# Minibinder mutations against a helix-hairpin-helix protein

The target is a helix-hairpin-helix DNA-binding motif class 1 domain-containing protein from unclassified Acidobacteriota.

Target sequence: MSAQGAATDARPPATSASAINLNTASSVELERLPGVGPAMARRIIEYREKNGGFKKVEDLMNVQGIGEKRFLELRSQIVVTPAKAAQ

Starting binder, 73 residues: SDARDPEELSRALDELRRLAEAGDEAGARRVIEEQIPRLRRLGQNLANLRYHIRQYVAPRFPALAEEELRKAQ

The target's site spans helices and loops, with nonpolar Met61 and Phe71 among charged Lys56, Glu58 and Glu68. The binder meets it through helices 1 and 3 and a loop. None of these binders has been made or tested; all structures and outcomes are predictions. Each step mutates the best binder so far, the incumbent, which only a better variant replaces.

1. Q: With glutamate in place of Asp14 and glutamine in place of Asn48, does the binder hold the target more tightly?

A: No; predicted binding is weaker. In the incumbent, Asp14 (helix 1) forms a salt bridge with target Lys56, while Asn48 (helix 3) hydrogen-bonds to the target's Asn62 and Glu58 backbone. Both side chains lengthen, but the variant cannot be placed reliably, and neither mutation can be blamed alone.

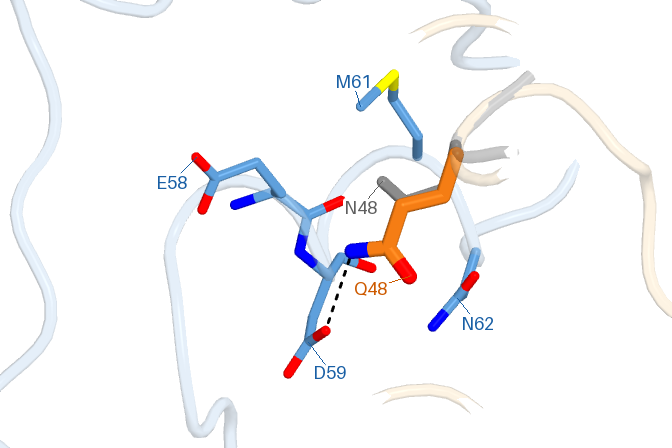
Glutamine (new, orange) in place of Asn48 (old, gray), with target Glu58, Met61 and Asn62 (blue). Dashes in these pictures mark polar contacts in a single prediction; the description keeps to bonds found in a majority of the models.

2. Q: Is binding diminished with tyrosine in place of Ala47?

A: Yes, it is predicted to diminish. This helix 3 alanine rests against target Met61 and Gly67. The variant's placement is uncertain; an aromatic ring probably needs more room than that surface allows.

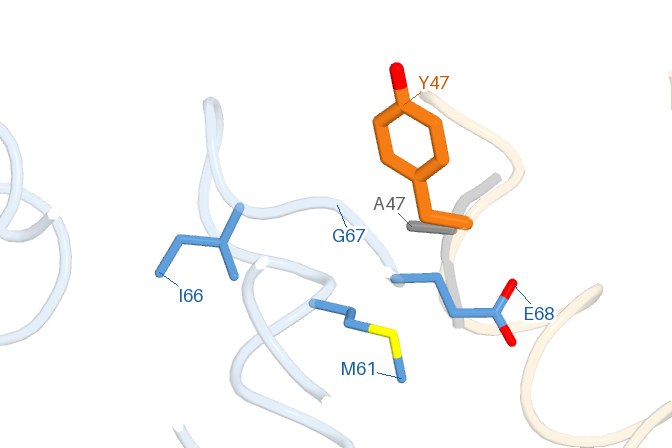
Tyrosine in place of Ala47, with target Met61 and Gly67.

3. Q: Does valine in place of Asn45 represent an improvement?

A: No, a predicted regression. Asn45, in the binder's loop, hydrogen-bonds to the backbone of target Met61. Valine gives no dependable arrangement, and its branched shape may suit the loop poorly.

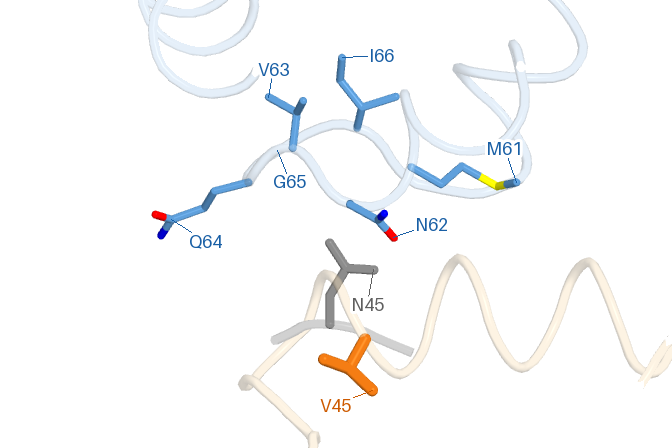
Valine in place of Asn45, with target Met61 through Ile66.

4. Q: Briefly: what do proline in place of Asp2 and serine in place of Pro6 do to binding?

A: They improve it, as modelled, and both are kept. In helix 1, Pro2 leans on target Lys50, where aspartate had no lasting partner. Ser6 retains proline's contact with target Asn51 and adds a hydrogen bond to target Tyr47. Either gain may offset binder Tyr51 losing touch with target Leu72.

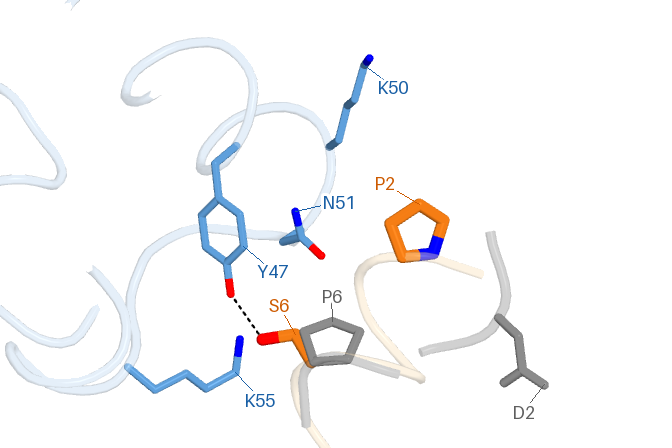
Proline in place of Asp2 and serine in place of Pro6, with target Tyr47, Lys50 and Asn51.

5. Q: Do arginine in place of Ala3 and glutamine in place of Asn48 reduce affinity?

A: Yes, computed affinity decreases. Arg3 adds target Gly52 to alanine's contact with target Asn51. Gln48 trades the bond to target Glu58's backbone for one to target Asp59, and binder Ala47 leaves target Gly67. The longer amide may shift helix 3, though neither mutation is isolated.

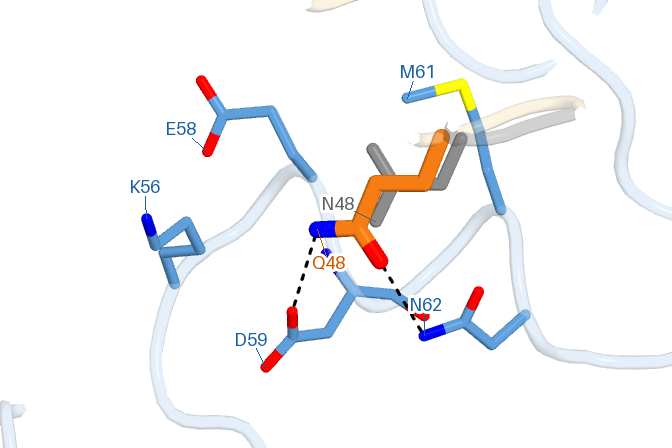
Glutamine in place of Asn48, with target Glu58, Asp59 and Asn62.

6. Q: I'm considering ordering the variant with arginine in place of His52. Does it bind better or worse than the incumbent?

A: Much worse; predicted binding drops sharply. His52, on helix 3, lies against target Glu58. Arginine's charge complements glutamate, yet no trustworthy complex emerges, so shape may matter more here.

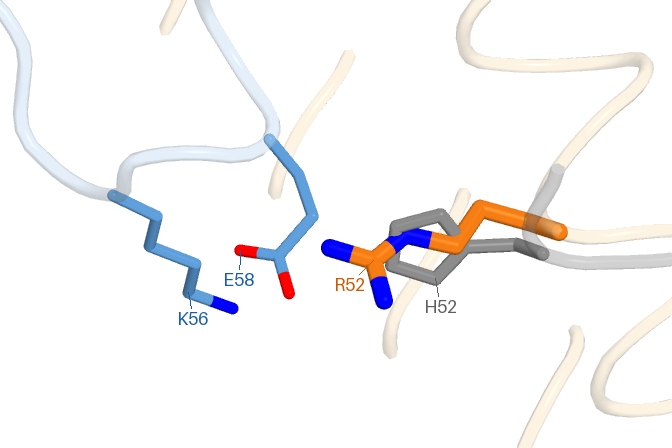
Arginine in place of His52, with target Lys56 and Glu58.

7. Q: Does the variant with alanine in place of Tyr51 bind more tightly?

A: No; modelled binding is far weaker. From helix 3, Tyr51 covers target Glu58, Met61 and Phe71 and hydrogen-bonds to target Arg75. The variant's position is unresolved, and a methyl group presumably cannot fill that space.

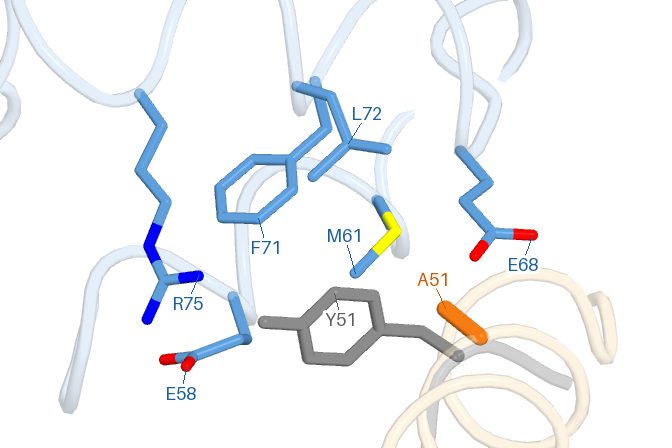
Alanine in place of Tyr51, with target Glu58, Met61, Phe71 and Arg75.

8. Q: Is binding diminished with tryptophan in place of Leu13 and lysine in place of Arg54?

A: Yes, predicted binding is diminished. Leu13 (helix 1) only grazes target Lys56, and tryptophan finds no consistent partner. Lys54 (helix 3) preserves arginine's salt bridge to target Glu68 and also rests against that residue. These contacts do not explain the loss.

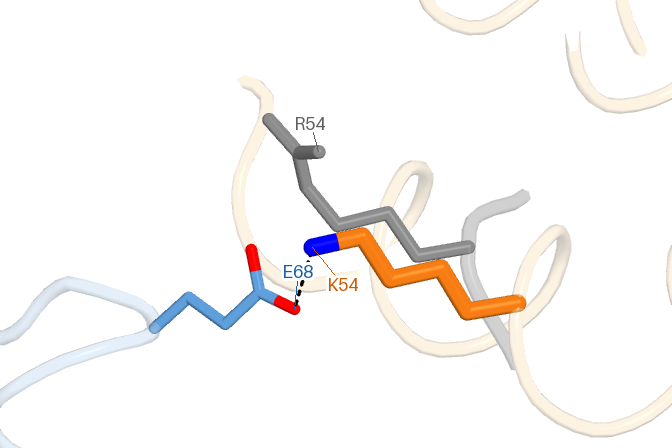
Lysine in place of Arg54, with target Glu68.

9. Q: Do histidine in place of Ala3 and lysine in place of Arg54 represent an improvement?

A: Yes, a predicted improvement, and both carry forward. Where alanine simply touched target Asn51, His3 also hydrogen-bonds to the backbones of target Lys50 and Asn51. Lys54 again pairs with target Glu68, and binder His52 gains a hydrogen bond to target Lys56. The added bonds plausibly help, but neither mutation earns sole credit.

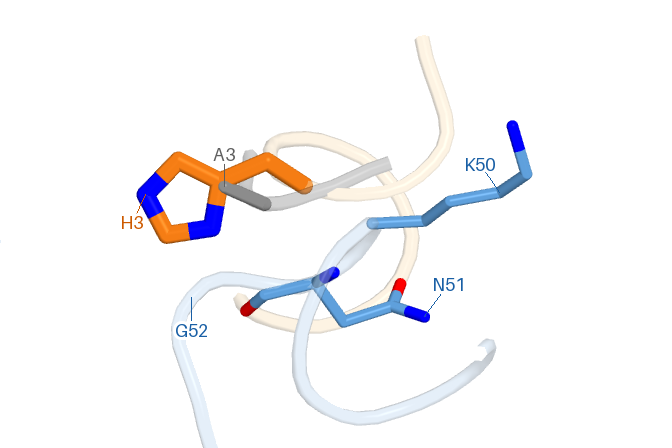
Histidine in place of Ala3, with target Lys50, Asn51 and Gly52.

10. Q: Briefly: leucine in place of Asn45, and binding?

A: It greatly impairs predicted binding. Asparagine bonds to target Met61's backbone, whereas leucine, like valine, leaves the complex uncertain. Branched hydrophobic side chains seem to fit badly here.

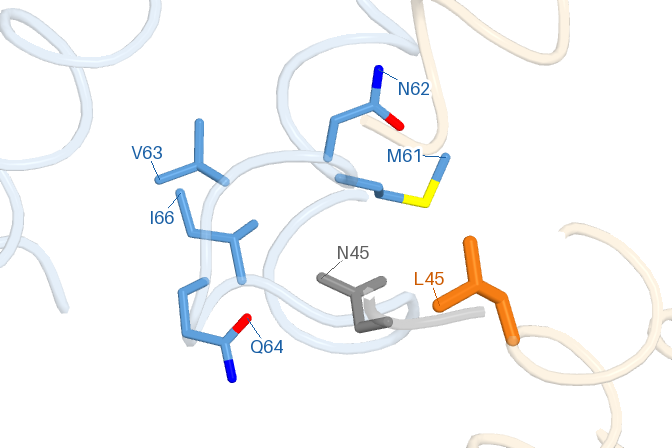
Leucine in place of Asn45, overlaid on the earlier pose, with target Met61 through Gln64.

11. Q: Does leucine in place of Ser6 reduce affinity?

A: Yes, expected affinity falls steeply. Ser6 sits against target Asn51, and the leucine variant has no convincing placement. Extra bulk may crowd this end of helix 1.

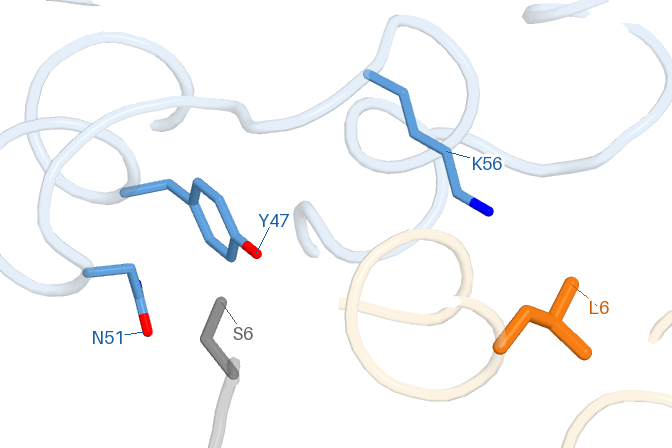
Leucine in place of Ser6, overlaid on the earlier pose, with target Tyr47 and Asn51.

12. Q: Suppose I order leucine in place of Ala47 with arginine in place of Asn48. Is binding better or worse?

A: Far worse; computed binding drops heavily. Both original residues nestle against target Met61, with Asn48 hydrogen-bonding nearby. The variant cannot be positioned with confidence, and either larger side chain could push helix 3 away.

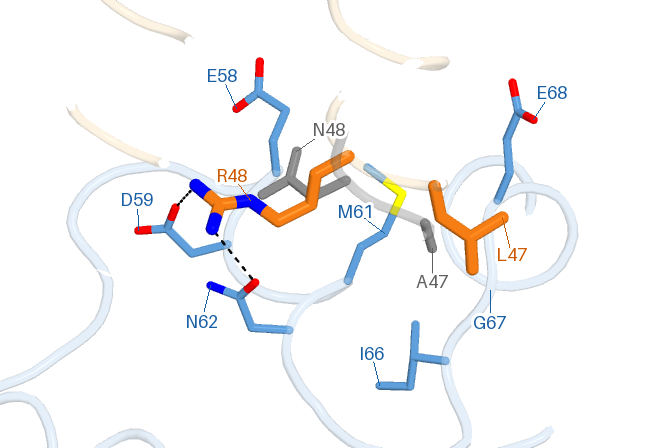
Leucine in place of Ala47 and arginine in place of Asn48, with target Glu58, Met61 and Gly67.

13. Q: Does the variant with lysine in place of Tyr51 bind more tightly?

A: No; predicted binding is much weaker, with no reliable arrangement. Although target Glu58 is close, a flexible, charged chain probably cannot replace the ring against target Met61 and Phe71.

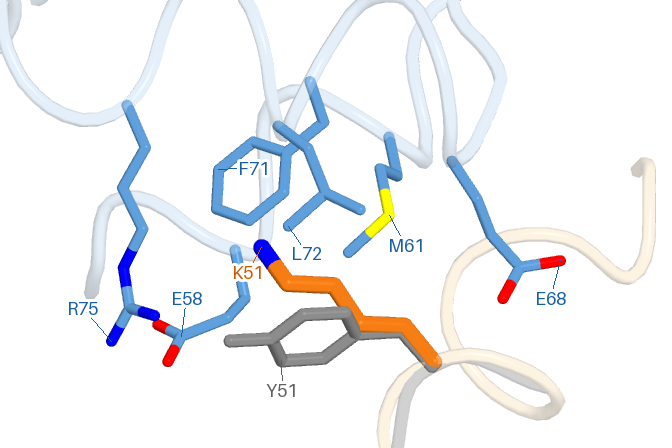
Lysine in place of Tyr51, overlaid on the earlier pose, with target Glu58, Met61 and Phe71.

14. Q: Is binding diminished with threonine in place of Ala47?

A: No; modelled binding is enhanced, making this the incumbent. Threonine touches target Met61 and Gly67 as alanine did, perhaps more snugly. Binder His3, Ser10 and Tyr51 gain contact with target Gly52, Lys55 and Glu68, respectively. Meanwhile, target Glu68 loses its salt bridge with binder Arg50 and its packing against binder Lys54.

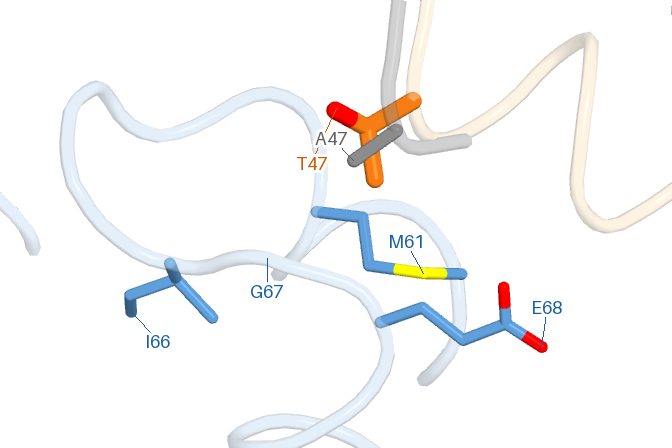
Threonine in place of Ala47, with target Met61 and Gly67.

15. Q: Does aspartate in place of Asn48 represent an improvement?

A: No, a large predicted regression that leaves the complex ill-defined. Aspartate matches asparagine's size but lacks its hydrogen-bond donor. It probably forfeits the bond to target Glu58's backbone while bringing negative charge near target Glu58 and Asp59.

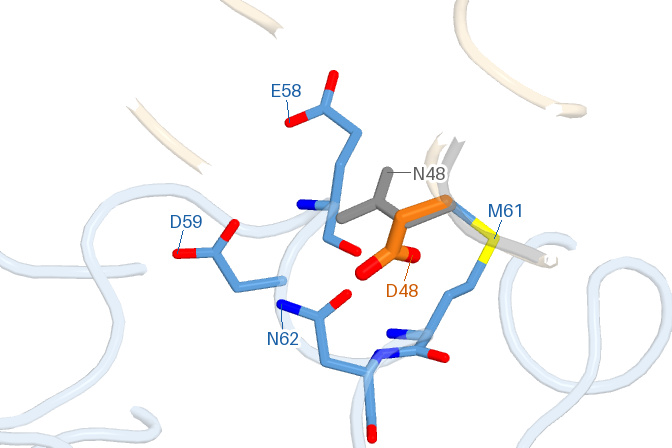
Aspartate in place of Asn48, overlaid on the earlier pose, with target Glu58, Asp59 and Asn62.

16. Q: Briefly: proline in place of Asn45, and binding?

A: It improves predicted binding and is kept. By now Asn45 only brushes target Met61 through Gln64, without its earlier hydrogen bond. Proline settles against target Asn62 and Gln64, and its ring may steady the binder's loop.

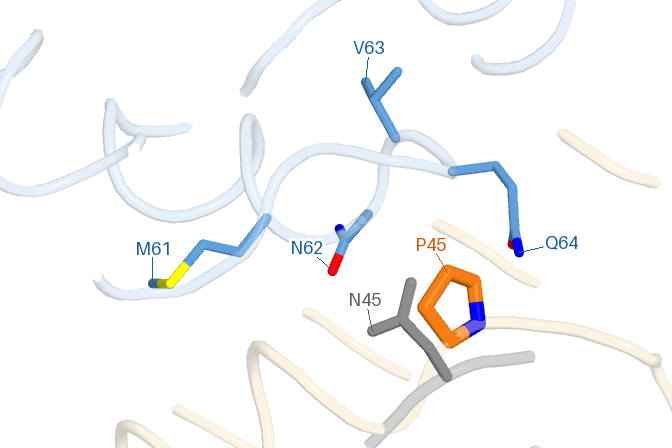
Proline in place of Asn45, with target Asn62 and Gln64.

17. Q: Does methionine in place of Ser6 reduce affinity?

A: Yes, computed affinity decreases. In this incumbent, Ser6 touches target Asn51 and hydrogen-bonds to target Tyr47 and Lys55. Methionine contacts target Tyr47, Asn51 and Asn62 but makes neither bond, apparently a poor exchange.

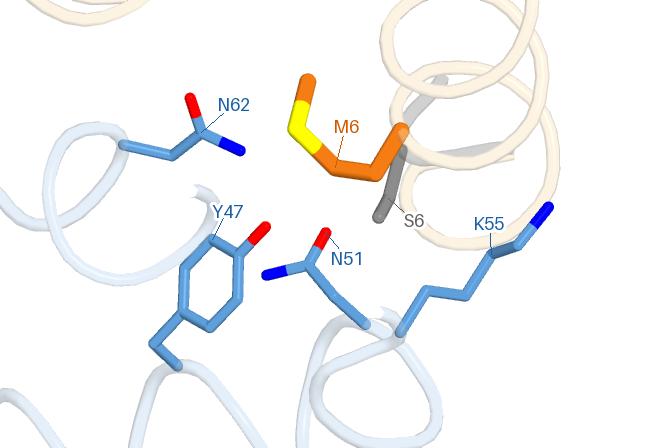
Methionine in place of Ser6, with target Tyr47, Asn51, Lys55 and Asn62.

The best design, from step 16, carries Pro2, His3, Ser6, Pro45, Thr47 and Lys54. Its interface is confidently modelled, and its predicted binding is far better than the starting binder's.

Final sequence: SPHRDSEELSRALDELRRLAEAGDEAGARRVIEEQIPRLRRLGQPLTNLRYHIKQYVAPRFPALAEEELRKAQ

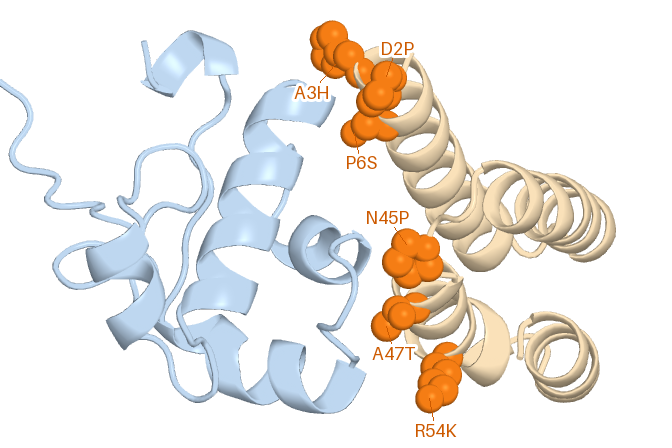
The final complex, with the target pale blue, the binder pale orange and side chains changed from the start as orange spheres.

On binder helix 3, the predictions favor close packing around target Met61: a compact threonine at 47, a short, neutral amide at 48 and an aromatic tyrosine at 51. Beside these, histidine at 52 meets target Glu58, and a positive charge at 54 pairs with target Glu68. Proline suits loop position 45.

On helix 1, they favor Pro2, His3 and a small, polar Ser6 around target Tyr47, Lys50 and Asn51, although each arrived in a paired mutation. The binder's acidic Glu7 and Asp14 complement target Lys55 and Lys56.

The predictions disfavor large hydrophobic residues at binder position 6, valine or leucine at 45, bulk at 47, charge or probably extra length at 48, loss of the ring at 51 and arginine at 52.